A binder for this STAS domain-containing protein had to cover a largely helical surface of mixed chemistry. Leucines, methionines and a phenylalanine offered nonpolar area to bury, but among and around them lay serines and charged side chains, which generally give up water reluctantly unless offered another partner.

Target sequence: MRIDLTQTDVHLVARLSGRMTFADHGLFRKMLDGIRSDGVKSCVFDLAGLDAIDSSGLGMLMLAIEDARKGGWSLTVANAVGPVRQLLQLSRLDQMLKVA

Starting minibinder, 64 residues: SLEEIFERVRRRFGMSDEEMRVLKREARREIREARRRILKGMSEEELGIFFEIVVYYIAGRLMQ

Structure prediction before any mutation:
């Protein structure tokens, strides 16, 4: 997986591309730590470039939901398509997230 | 099965016996609470996917 970050003031867009699997756990955790330390108030995870996600990747999204709640910043998941969108719906994570 | 999920997650995170004991306790608690509030009407396939996601989430939280 590749993450491209764009921050304007307190708003962050994280563009996730490729395949989100267990191998990406360290990269994803580093991103979450950066959100907390950088004064981010809102974050969009843009999944338009994400081709695949597995249960470990969905678990990482749950970690992000918890971090957002504890840190008082908003999290939106945007542009999920195909199998990734279907998995968000099947797992009910779309009910726990602001989805656009 | 839930035991197969635990074993896969143990191997991927490299968890000790003590870390696994905490994981199993916390995951069983979360799964039990979710069954009461959220999971009514889920198919067996949907439940299996949800349980695996929860186990990975808790393991990720514990292993930082």
């Amino acid at each position: 997986m590749r993450i491209d970050l764009t921050q304007t003031d307190v708003h962050l867009v994280a563009r996730l591309s490729g395949r989100m699997t267990f191998a990406d756990h360290g990269l994803f955790r580093k991103m979450l730590d950066g959100i907390r330390s950088d004064g981010v108030k809102s974050c969009v995870f843009d999944l338009a470039g994400l081709d695949a996600i597995d249960s470990s990747g969905l678990g990482m999204l749950m970690l992000a939901i918890e971090d957002a709640r504890k840190g008082g910043w908003s999290l939106t998941v945007a542009n999920a398509v195909g199998p990734v969108r279907q998995l968000l719906q099947l797992s009910r994570l779309d009910q726990m997230l602001k989805v656009a | 099965s839930l035991e197969e999920i635990f074993e896969r997650v143990r191997r991927r995170f490299g968890m000790s016996d003590e870390e696994m004991r905490v994981l199993k306790r916390e995951a069983r608690r979360e799964i039990r609470e979710a069954r009461r509030r959220i999971l009514k009407g889920m198919s067996e396939e949907e439940l299996g996917i949800f349980f695996e996601i929860v186990v990975y989430y808790i393991a990720g939280r514990l292993m930082q």

The binder's third helix supplied most of the starting interface, from Glu46, paired with target Arg92, to Tyr57 and Arg61, which met target Glu66. Its first helix rested against target Phe22 and His25. Every structure here, like every gain, loss or unchanged result, was computed rather than measured.

The first candidate combined F13H and Y56K, and predicted affinity fell sharply. Binder Phe13 had lain against target Phe22 and His25, and binder Tyr56 over target Ser55 and Ser56. With a more polar ring at one site and a flexible cation at the other, no reliable binding mode emerged. Lost aromatic packing was a plausible cause, though neither substitution could be singled out.

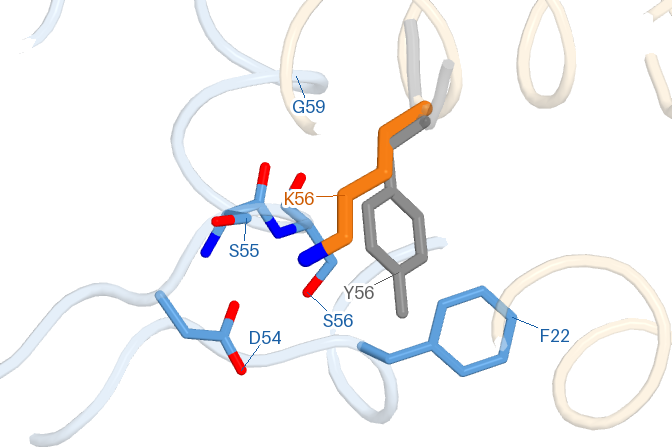
Y56K is overlaid on the earlier pose, with the old side chain gray, the new one orange, and target residues including Phe22, Ser55 and Ser56 blue. Only one of the repeated predictions is pictured each time, with dashes for its possible hydrogen bonds; only those that persist from model to model count as bonds in the text.

A candidate carrying I49S, F50D, I53S and M63L came out far behind the starting design in the prediction. Binder Ile49 had covered target Leu90, and binder Ile53 had nestled among target Ser55, Leu58, Met62 and Ser91, while the other two residues only grazed the surface. The complex became uncertain, probably because three hydrophobic side chains on the third helix turned polar at once.

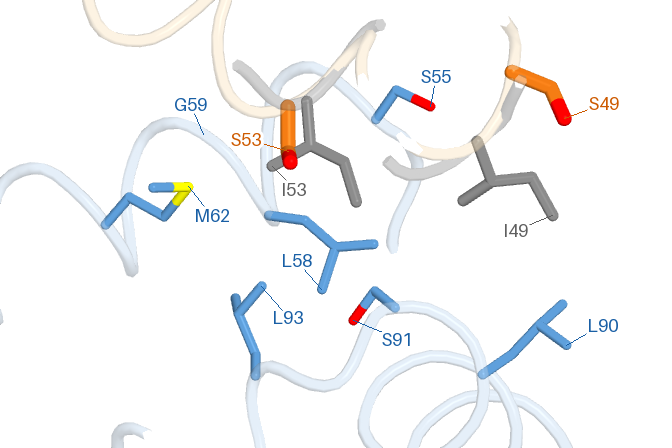
I53S and I49S are superimposed on the earlier pose near target Leu58, Met62 and Leu90.

R12E alone was predicted to bind better and became the working design. In the first helix, arginine and glutamate both leaned on target Phe22, so the contacts did not explain the gain. Reversing the charge may have eased repulsion within an arginine-rich stretch of the binder.

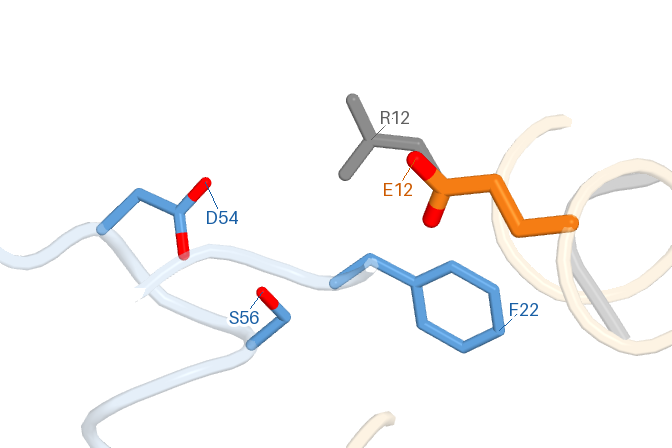
R12E appears with target Phe22, Asp54 and Ser56.

On that background, Y56L was expected to be a much weaker binder. The tyrosine had covered target Ser55 and Ser56, and with leucine the binder could not be placed convincingly. This single substitution suggested that hydrophobicity was not enough here, and that the serines preferred a broad ring, perhaps one bearing a polar group.

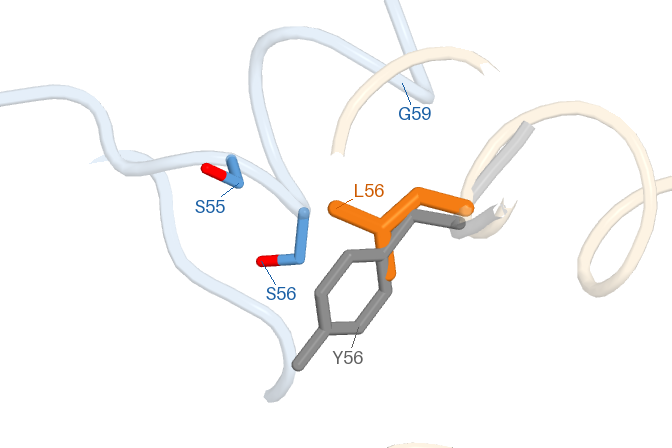
Y56L is set on the earlier pose beside target Ser55, Ser56 and Gly59.

Predicted affinity dropped steeply with L39M, E46F, Y56F and Q64L together. Binder Glu46 had lain along target Leu90 and formed a salt bridge with target Arg92, binder Gln64 had touched target Arg29, and binder Leu39 had no regular partner. No dependable pose remained. Losing the carboxylate or the tyrosine hydroxyl could have mattered, but their effects were inseparable.

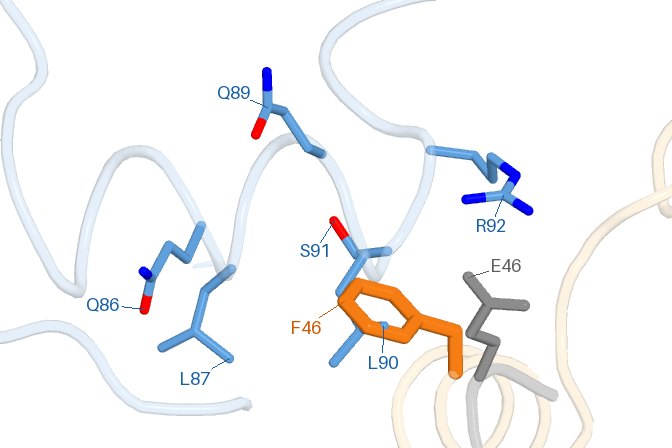
E46F is mapped onto the earlier pose near target Leu87, Leu90 and Arg92.

The pair E46Y and Y56N was predicted to bind far worse. It removed both the charge facing target Arg92 and the ring over target Ser55 and Ser56, leaving the binding mode unresolved. Given the leucine result, the small asparagine at binder position 56 might have been sufficient to cause this.

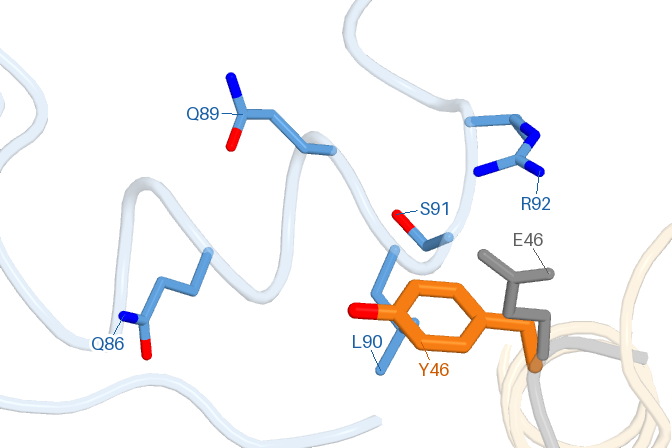
E46Y is overlaid on the earlier pose with target Leu90, Ser91 and Arg92.

With G60W and M63Y, the candidate came out behind in the prediction. Binder Gly60 had only brushed target His25 and Leu63, whereas tryptophan reached target Phe22, His25 and Met60. However, binder Phe13 lost target His25, binder Tyr57 lost its hydrogen bond to target Glu66, and the new Tyr63 found no lasting partner. The added bulk may have made its contacts by displacing existing ones.

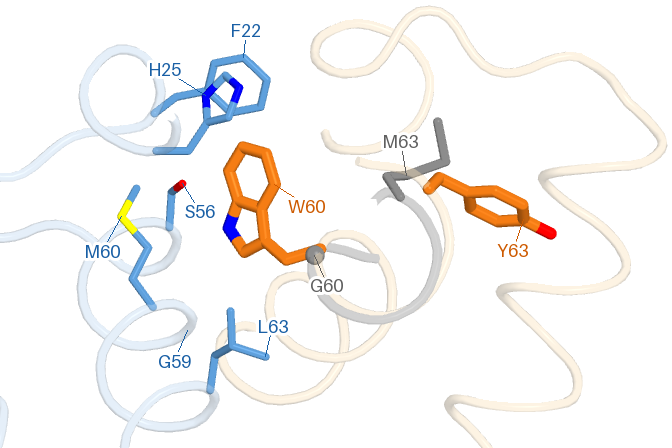
G60W and M63Y are shown with target Phe22, His25, Met60 and Leu63.

E46L with E52Q brought a large fall in predicted affinity. In the working design, binder Glu52 rested on target Ser55 and hydrogen-bonded to it, while binder Glu46 paired with target Arg92. Neutralizing both left no trustworthy arrangement. Glutamine can still form hydrogen bonds, so charge at one or both positions may have been the issue.

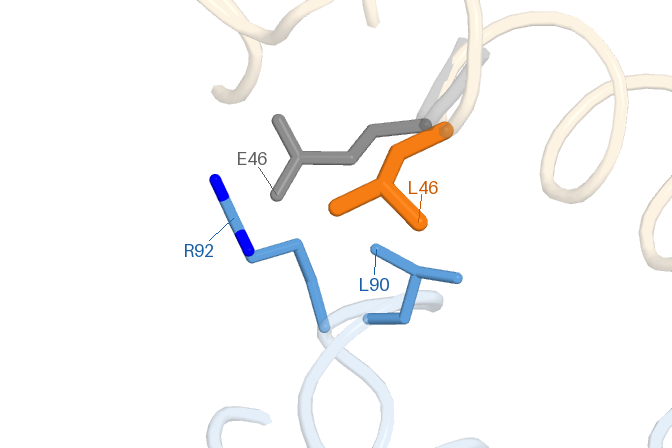
E46L is placed on the earlier pose beside target Leu90 and Arg92.

The combination of E12F, I38V, L39E and E46D was expected to bind much more weakly. Binder Glu12 had contacted target Phe22, and binder Ile38 had just reached target Arg92, but the new contacts could not be assigned. Aspartate kept the charge at binder position 46 with less reach, which might have strained the salt bridge, although any of the other substitutions could have contributed.

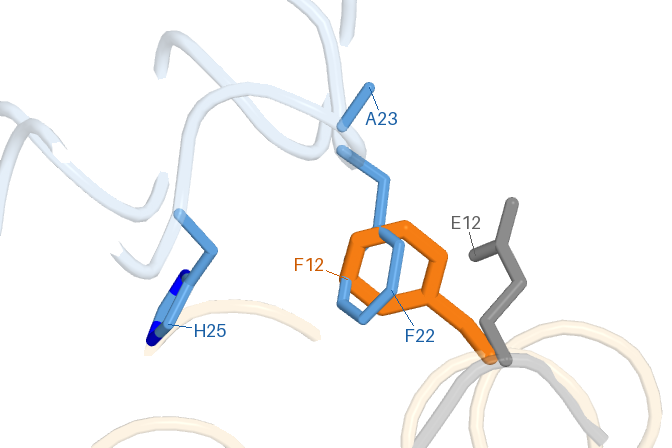
E12F is superimposed on the earlier pose near target Phe22, Ala23 and His25.

Y57P by itself landed far behind in the prediction. The tyrosine had spanned target Gly59, Met62, Leu63 and Glu66, hydrogen-bonding to the glutamate, and without it no clear complex formed in the model. Proline removed that broad surface and, lacking a backbone amide hydrogen, probably distorted the third helix as well.

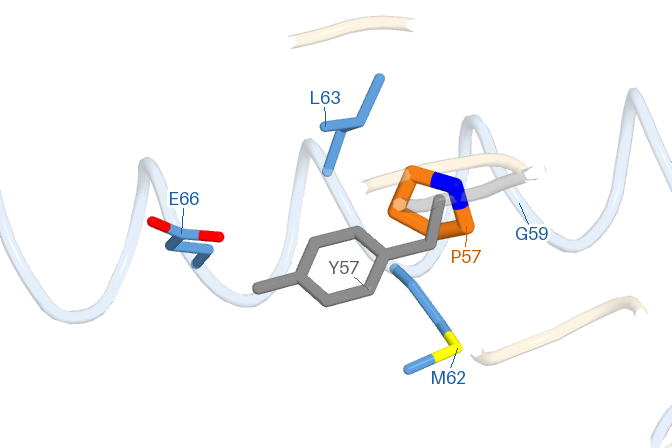
Y57P is set on the earlier pose among target Gly59, Met62, Leu63 and Glu66.

Predicted affinity was essentially unchanged by E12D, E46M, F50H and I53F, so the working design still carried only R12E. Binder Asp12 stayed on target Phe22, and binder Met46 kept target Leu90 while giving up the salt bridge. Binder His50 hydrogen-bonded to the backbone of target Ser91, and binder Phe53 added target Leu93 to the isoleucine's contacts. Elsewhere, binder Ile38 gained packing and a backbone hydrogen bond with target Arg92, and binder Ile49 shifted from target Leu90 to Leu87. The salt bridge thus appeared dispensable, at least when other contacts could compensate.

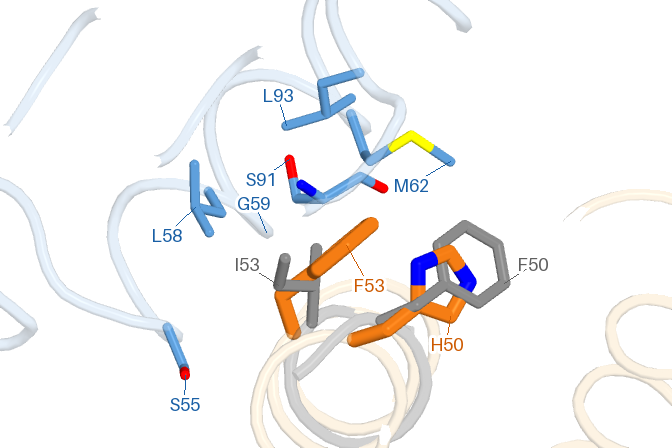
I53F and F50H appear with target Leu58, Met62, Ser91 and Leu93.

A candidate with E12W, F13K, E52D and I53N was predicted to bind much worse. These substitutions altered both first-helix contacts with target Phe22, shortened the acid beside target Ser55, and put an amide where isoleucine had met target Leu58 and Met62. The binder's placement became doubtful, and with several patches disturbed the cause could not be narrowed down.

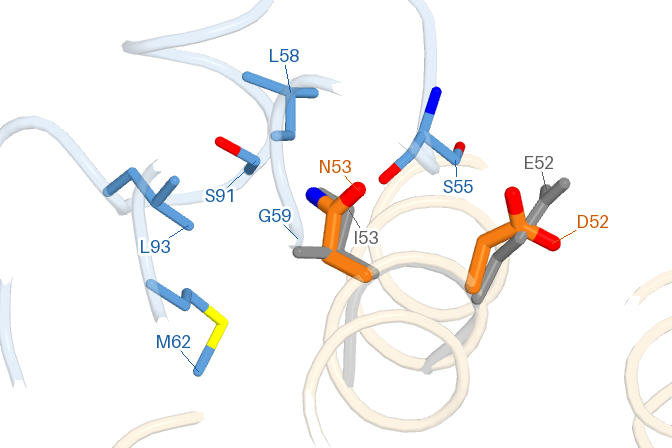
I53N and E52D are mapped onto the earlier pose near target Ser55, Leu58 and Met62.

E52L alone lowered predicted affinity severely. Leucine could not reproduce the glutamate's hydrogen bond to target Ser55, and the model settled on no credible pose. With the earlier glutamine and aspartate candidates, this was consistent with a preference for a long acidic side chain, though only leucine was tested in isolation.

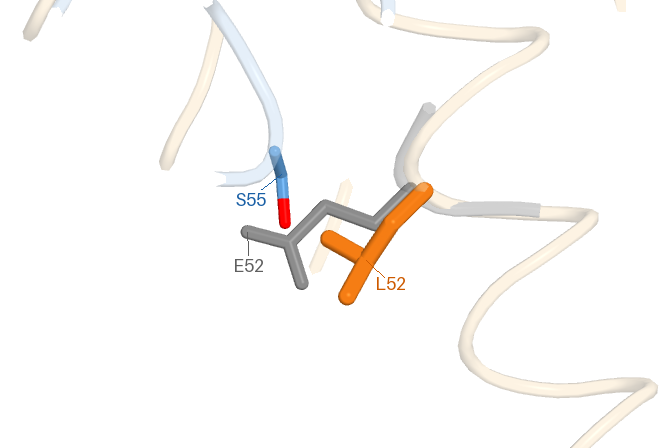
E52L is shown beside target Ser55.

I38L came out ahead in the prediction and joined R12E in the working design. In the second helix, isoleucine had skimmed target Arg92, and leucine lightly touched target Met96 as well. The contacts offered little explanation, especially as binder Tyr57 lost its hydrogen bond to target Glu66. Leucine's different branching or greater helix propensity may have helped.

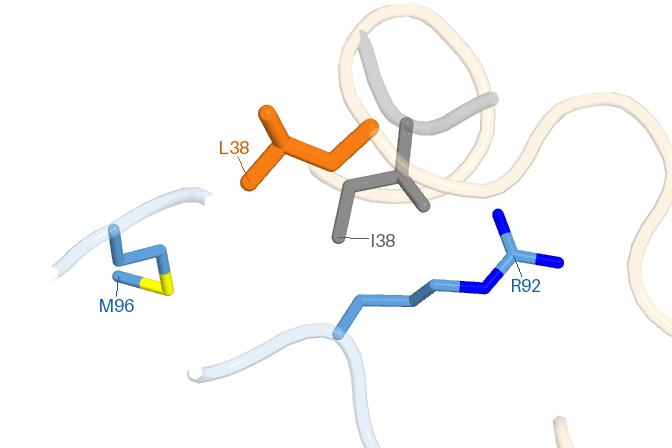
I38L appears with target Arg92 and Met96.

Adding E30K, I53T, Y56W and L62I gave what was expected to be a stronger binder, and all four were kept. Binder Trp56 still covered target Ser55 and Ser56 and extended to target Phe22, fitting the inferred preference for a broad ring with a polar group. Binder Thr53 retained target Leu58 and Met62 and exchanged target Ser55 for Met96. Unlike serine or asparagine, threonine preserves isoleucine's branching and a methyl group, which may be why it was tolerated.

Meanwhile, binder Lys30 reached target Ala100, where glutamate had no partner, and binder position 62 remained out of contact. Binder Ile49 gained target Leu87, binder Phe50 gained target Met96, and binder Tyr57 recovered its hydrogen bond. Binder Glu52 lost its own to target Ser55, so that bond alone probably did not account for the glutamate's importance. No single substitution could take the credit.

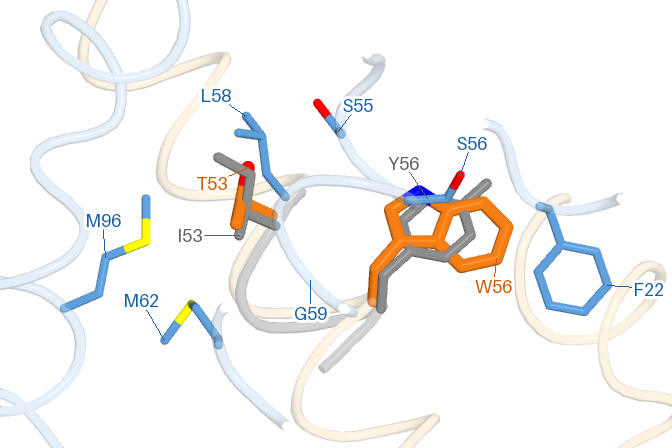
I53T and Y56W are shown with target Phe22, Ser55, Ser56, Leu58, Met62 and Met96.

Predicted affinity rose with A34L and G41N, which both entered the working design. Binder Ala34 had made no consistent contact, whereas leucine reached from the second helix to target Met96, a contact that binder Thr53 gave up. In the binder's loop, Asn41 only brushed target Arg92, as glycine had. Nonpolar packing against the methionine seemed the likelier explanation, but the two substitutions were never separated.

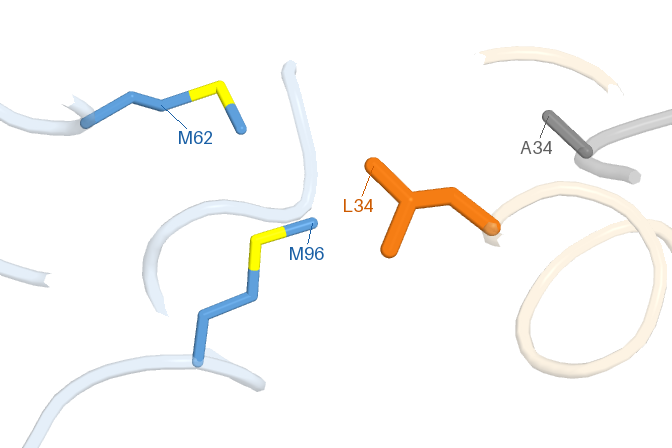
A34L is shown near target Met62 and Met96, with the old binder overlaid on the new pose.

That candidate was the best overall and was predicted to bind far better than the start, with a confidently modelled interface. It carried R12E, E30K, A34L, I38L, G41N, I53T, Y56W and L62I.

Final sequence: SLEEIFERVRREFGMSDEEMRVLKREARRKIRELRRRLLKNMSEEELGIFFETVVWYIAGRIMQ

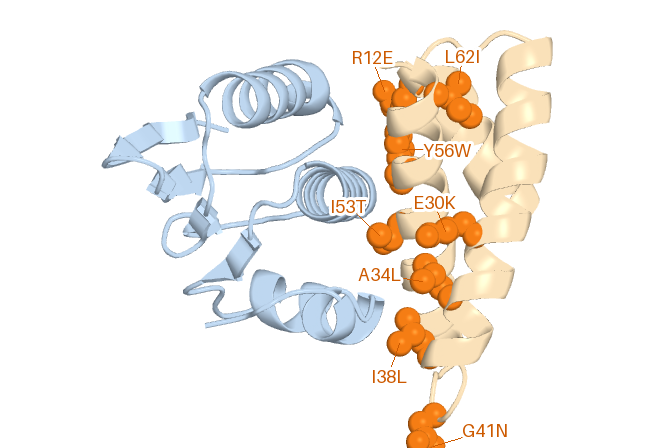
The whole final complex shows the target in pale blue and the binder in pale orange, with side chains that differ from the start as orange spheres.

Taken together, the predictions favored an interface carried by the binder's third helix: tryptophan or tyrosine at position 56 over target Ser55 and Ser56, glutamate at 52 beside target Ser55, and Tyr57 across target Met62 and Leu63, joining binder Arg61 at target Glu66. Binder position 53 accepted isoleucine, phenylalanine or threonine in their respective backgrounds, each offering nonpolar surface to target Leu58 and Met62. Binder Ile49 and Glu46 covered the region around target Leu90, with methionine tolerated at 46 in one combination. On the flanks, the models favored binder Glu12 and Phe13 against target Phe22, and leucines at binder positions 34 and 38 against target Met96. They most clearly disfavored leucine at binder position 52 or 56 and proline at 57. With less certainty, because the substitutions came in groups, they also argued against a bulky residue at 60, polar replacements for Phe13, and stripping the hydrophobic surface from positions 49, 50 and 53.